How can a small helical protein grip a surface that mixes hydrophobic side chains, glycines with exposed backbone, and charged groups? That is the problem posed by this site on phosphate acetyltransferase from Maricaulis, where a binder must cover nonpolar surface without stranding polar atoms away from water. Every structure and binding effect described here is computed, not measured.

The target sequence, possibly one domain of the enzyme: MTQPLAIGQSAITRRTFSPQDADALHTLTGAPLARDTVPEALINGLFSYLLGVDLPGEGTNYLKQETRFLAPAPLGDELTARIEITRLRADKHLVDLATTCVTKSGQIIAEGRALVLARDVAGAFANTA

The starting minibinder, 78 residues long: MKIKKRLIKVLKKVIKALEKDKKKDEPEVKKYKKHLKHKLRFVKKKDLSEKKLKEILFRVIAEVFAFSEDIKPEILQN

The binder meets the target mainly through its second and third helices and its final loop.

## Trial 1: position 38

Q: Does histidine 38 to tryptophan, in the second helix, hurt binding?

A: No, it is predicted to help. Histidine lies against target Gly59 and Asp120, hydrogen bonding to both. Tryptophan gives up those bonds here but also covers target Thr60 and Asn61, while binder Lys52 gains a hydrogen bond to the backbone of target Tyr62. The broader ring probably suits this stretch of small residues. The substitution is kept.

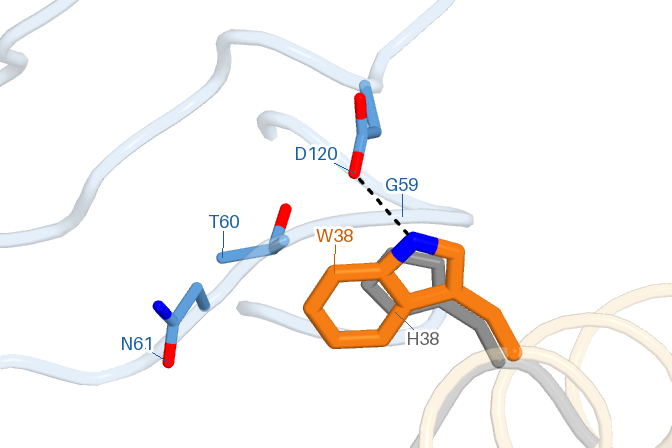
Histidine 38 to tryptophan beside target Gly59, Thr60, Asn61 and Asp120, with the old side chain gray, the new one orange and target residues blue. Throughout, dashed lines are the polar contacts of just the one model drawn; the description keeps to bonds found in a majority of the models.

## Trial 2: position 61

Q: Does isoleucine 61 to valine, in the third helix, improve complementarity with the target?

A: No, predicted binding worsens. Isoleucine rests on target Thr29, whereas valine, one carbon smaller, only grazes target Leu25 and Leu28. Lost reach is a likely cause, although among other shifts binder Glu69 also nears the like-charged target Asp21. Isoleucine stays.

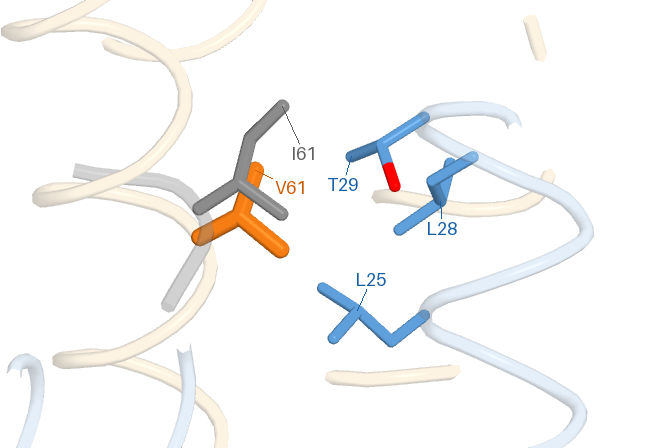
Isoleucine 61 to valine, with target Leu25, Leu28 and Thr29.

## Trial 3: position 38

Q: True or false: with tryptophan 38 to arginine, the binder no longer binds as well as the running best.

A: True, it is predicted to bind less well. Arginine touches target Gly59 and forms a salt bridge with Asp120, but leaves Thr60 and Asn61. Broad coverage seems worth more here than a charge pair, so tryptophan remains.

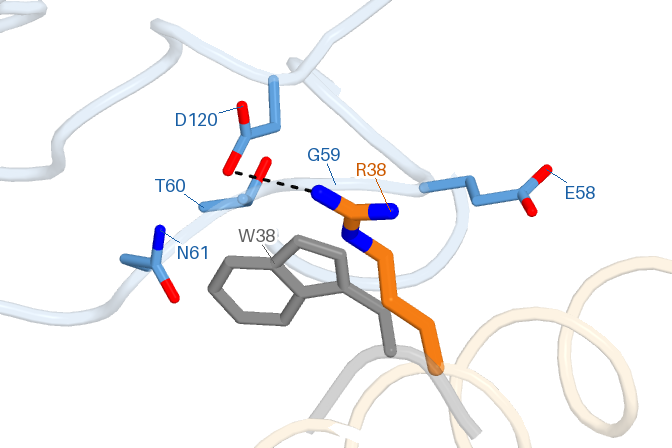
Tryptophan 38 to arginine, with target Gly59, Thr60, Asn61 and Asp120.

## Trial 4: position 63

Q: Quick check on glutamate 63 to methionine, in the third helix: gain, loss, or wash?

A: A large predicted loss. Glutamate sits against target Ser48 and Tyr49 and hydrogen bonds to target Tyr62. The methionine variant cannot be placed reliably on the target, so blaming the missing polar group is only a guess. Glutamate stays.

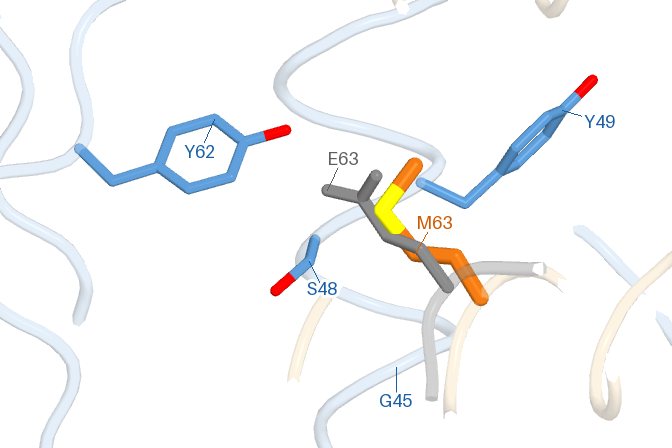
Glutamate 63 to methionine, with target Ser48, Tyr49 and Tyr62.

## Trial 5: position 76

Q: Does leucine 76 to arginine, in the final loop, hurt binding?

A: Yes, modelled binding suffers. Leucine lies against target Leu28, while arginine merely brushes target Gln20, Ala24 and Leu28. Binder Pro73 also leaves target Ala24. A charged side chain is probably a poor replacement in a hydrophobic pairing, and leucine is retained.

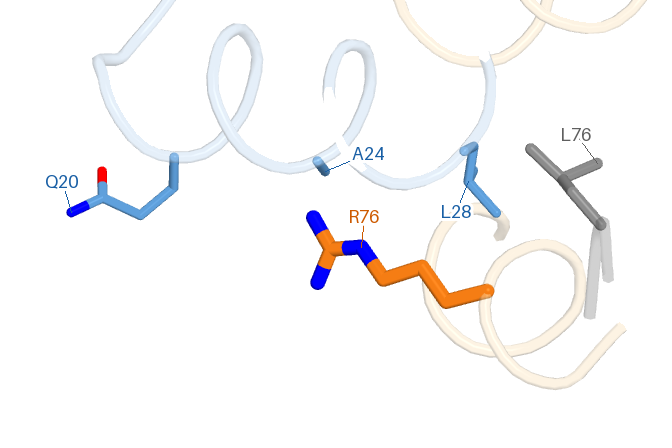
Leucine 76 to arginine near target Gln20, Ala24 and Leu28, with the old binder laid onto the new pose.

## Trial 6: position 52

Q: Does lysine 52 to aspartate, in the third helix, make the surfaces more complementary?

A: No, computed binding weakens. Lysine donates a hydrogen bond to the backbone of target Tyr62. Aspartate, shorter and normally unable to donate, finds no lasting partner, which may explain the loss. Lysine stays.

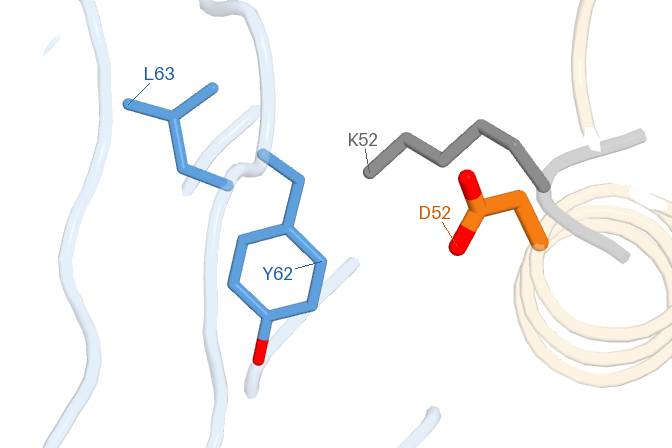
Lysine 52 to aspartate, with target Tyr62 and Leu63.

## Trial 7: position 66

Q: True or false: alanine 66 to valine, in the third helix, leaves the binder weaker than the running best.

A: False; it is predicted to bind better. Alanine touches target Leu46 and makes a backbone hydrogen bond to target Arg15. Valine preserves both and adds target Phe17, Gly45 and Tyr49, though binder Arg59 slips off target Ser48. The two extra methyl groups seem to fill spare hydrophobic space. Valine joins Trp38 in the running best.

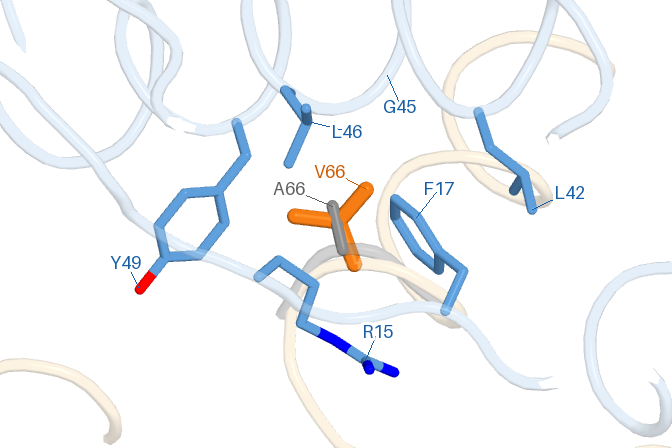
Alanine 66 to valine, with target Arg15, Phe17, Gly45, Leu46 and Tyr49.

## Trial 8: position 42

Q: Phenylalanine 42 to tyrosine, in the second helix: gain, loss, or wash?

A: A predicted wash. Phenylalanine hardly reaches target Asn61, while tyrosine rests on it and adds a hydrogen bond. However, binder His35 loses its contacts with target Glu58, Gly59 and Thr60, perhaps cancelling the benefit. Phenylalanine remains.

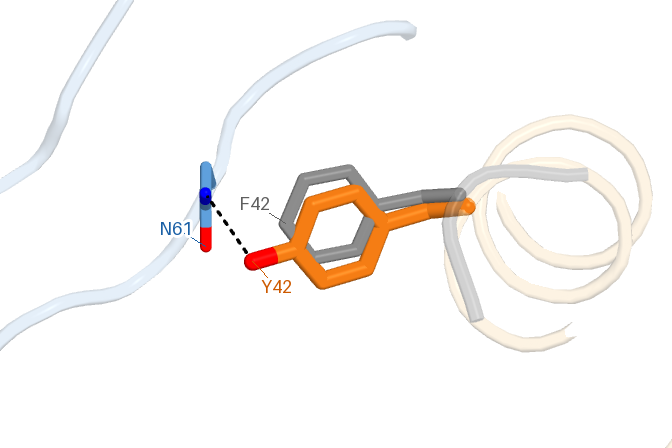
Phenylalanine 42 to tyrosine, with target Asn61.

## Trial 9: position 76

Q: Does leucine 76 to glutamate hurt binding?

A: Yes, it is expected to. Leucine's contact with target Leu28 dwindles to a graze, and a new salt bridge from binder Lys72 to target Asp21 does not make up for it. Both charges have now fared worse here, suggesting that hydrophobic character is what matters. Leucine stays.

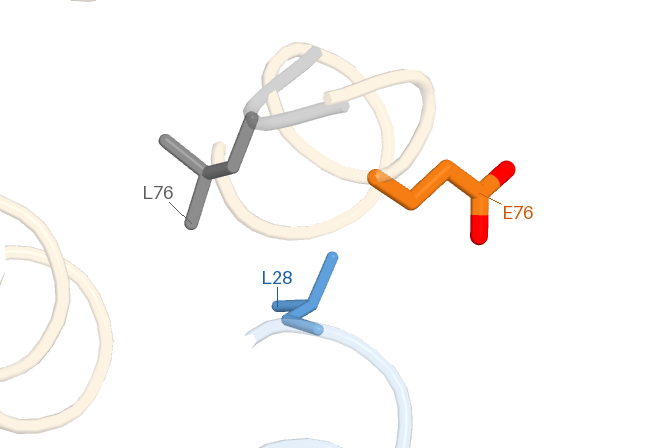
Leucine 76 to glutamate, with target Leu28.

## Trial 10: position 62

Q: Does alanine 62 to methionine, in the third helix, improve the fit?

A: No, predicted binding is about the same. Alanine skims target Ala41, Leu42 and Gly45, while methionine settles against target Leu25 and Ala41. Meanwhile binder His35 moves from target Glu58, Gly59 and Thr60 to Gly52 and Val53. The contacts do not show why the added packing earns nothing. Alanine is retained.

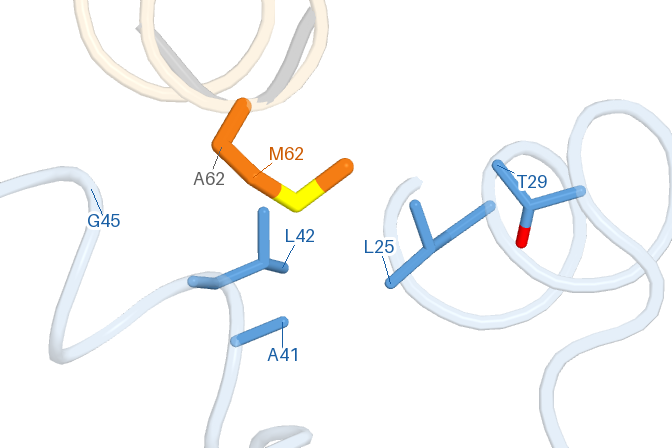
Alanine 62 to methionine, with target Leu25, Ala41, Leu42 and Gly45.

## Trial 11: position 63

Q: True or false: with glutamate 63 to lysine, the binder falls behind the running best.

A: True, it is predicted to bind far less well. Lysine still lies against target Ser48 and Tyr49 but lacks the hydrogen bond that glutamate now makes to Ser48. Binder His35 also leaves target Glu58, Gly59 and Thr60, but that has happened without penalty before, so losing the carboxylate is the likelier cause. Glutamate stays.

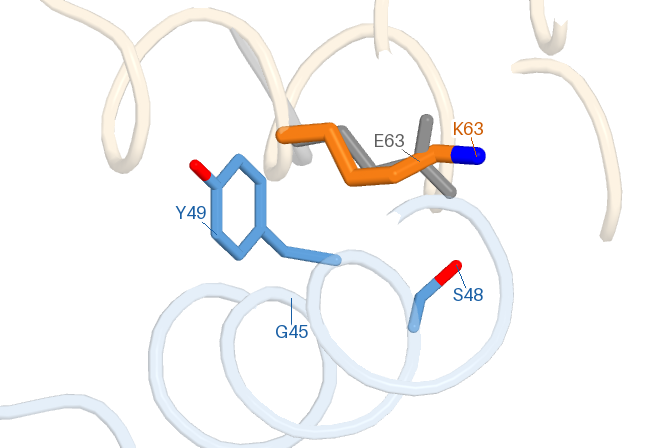
Glutamate 63 to lysine, with target Gly45, Ser48 and Tyr49.

## Trial 12: position 32

Q: Quick check on tyrosine 32 to phenylalanine, in the second helix: gain, loss, or wash?

A: A predicted gain. Tyrosine contacts target Val53, while phenylalanine reaches both Val53 and Tyr49. Without its hydroxyl, the ring may nestle more easily against this largely nonpolar surface. Binder Arg59 and Ile61 also pick up target Ser48 and Leu28 respectively, although binder His35 loses the same loop contacts as before. Phenylalanine is carried forward with Trp38 and Val66.

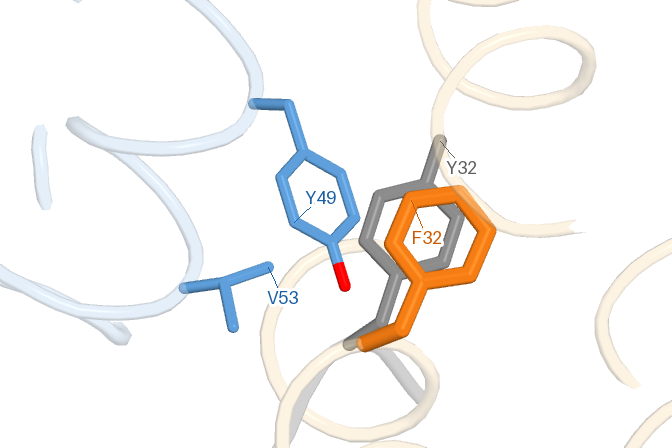
Tyrosine 32 to phenylalanine, with target Tyr49 and Val53.

## Trial 13: position 67

Q: Does phenylalanine 67 to histidine, in the third helix, hurt binding?

A: No, modelled binding is essentially unchanged. Both rings lean on target Tyr49, and histidine adds a hydrogen bond to it. Contacts lost elsewhere with target Ala24 and Leu28 may offset that bond. Phenylalanine stays.

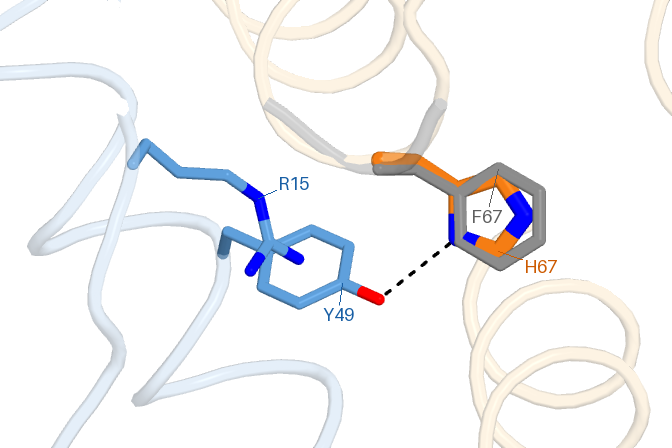
Phenylalanine 67 to histidine, with target Arg15 and Tyr49.

## Trial 14: position 28

Q: Does glutamate 28 to glutamine, in the binder's second helix, improve complementarity?

A: No, computed binding stays about level. Glutamate has no consistent partner, while glutamine hydrogen bonds to target Asp54. Such a bond may do little more than replace one with water. The running best is unchanged.

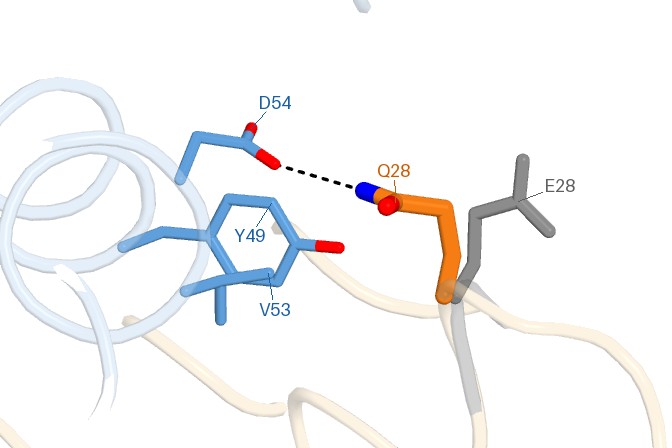
Glutamate 28 to glutamine, with target Tyr49, Val53 and Asp54.

## Trial 15: position 63

Q: True or false: with binder Phe32 now in place, glutamate 63 to lysine weakens binding.

A: True, predicted binding falls, though less steeply than before. This time lysine keeps both the packing on target Ser48 and Tyr49 and a hydrogen bond to Ser48, so that bond alone cannot explain the preference for glutamate. Elsewhere, binder Arg6 and Trp38 lose hydrogen bonds to target Leu28 and Asp120 respectively, and binder Arg59 leaves target Ser48. Reversing the charge may unsettle the wider interface. Glutamate remains.

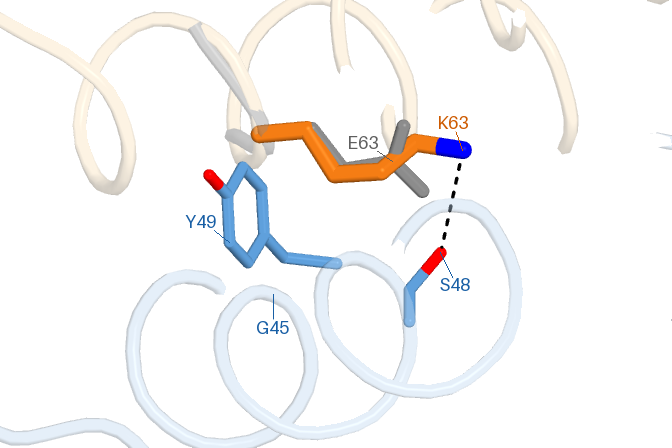
Glutamate 63 to lysine, beside target Gly45, Ser48 and Tyr49.

## Trial 16: position 34

Q: Lysine 34 to arginine, in the second helix: gain, loss, or wash?

A: A wash in the prediction. Both side chains lie along target Glu58, and arginine adds a salt bridge to it. Binder His35 and Lys52 also gain contacts. The cost of shedding water may cancel the charge pair's benefit. Lysine stays.

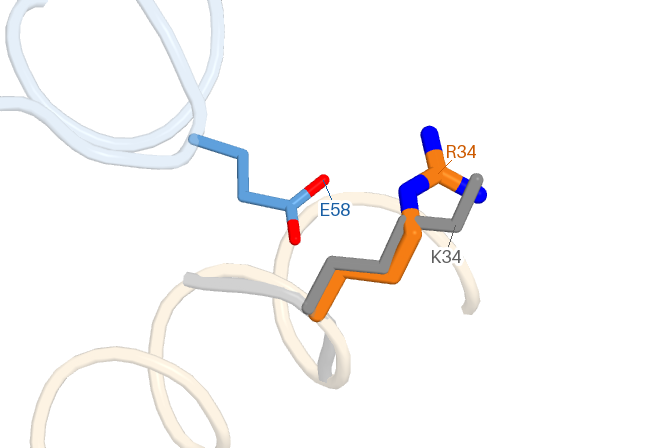
Lysine 34 to arginine, with target Glu58.

## What the target wants

The overall best design carries histidine 38 to tryptophan, alanine 66 to valine and tyrosine 32 to phenylalanine. Its interface is modelled with confidence, and it is predicted to bind far better than the start.

Its sequence: MKIKKRLIKVLKKVIKALEKDKKKDEPEVKKFKKHLKWKLRFVKKKDLSEKKLKEILFRVIAEVFVFSEDIKPEILQN

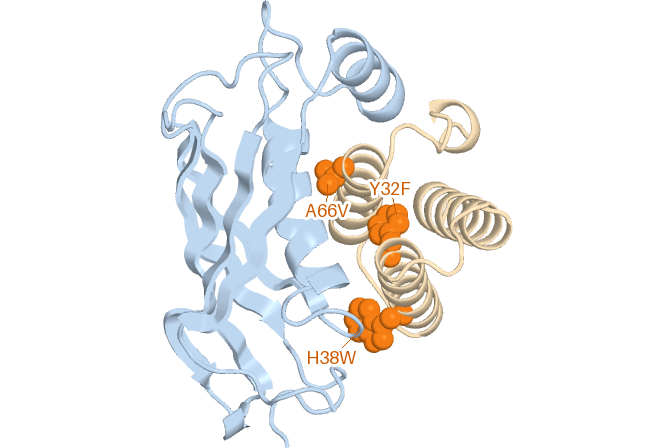
The whole final complex, with the target pale blue, the binder pale orange, and the substituted Phe32, Trp38 and Val66 as orange spheres.

The predictions favor well-fitted nonpolar surface: a broad aromatic ring at binder position 38 across target Gly59, Thr60 and Asn61; a small branched side chain at 66 among target Phe17, Leu46 and Tyr49; and a ring without a hydroxyl at 32 against target Tyr49 and Val53. They also favor keeping binder Ile61 and Leu76 against target Thr29 and Leu28, lysine over aspartate at 52, and especially glutamate at 63 beside target Ser48.

They argue against methionine or lysine at binder position 63, either charge at 76, arginine at 38 and a shorter side chain at 61. Extra hydrogen bonds or salt bridges from binder positions 28, 34, 42 and 67, like extra bulk at 62, bring no clear predicted benefit.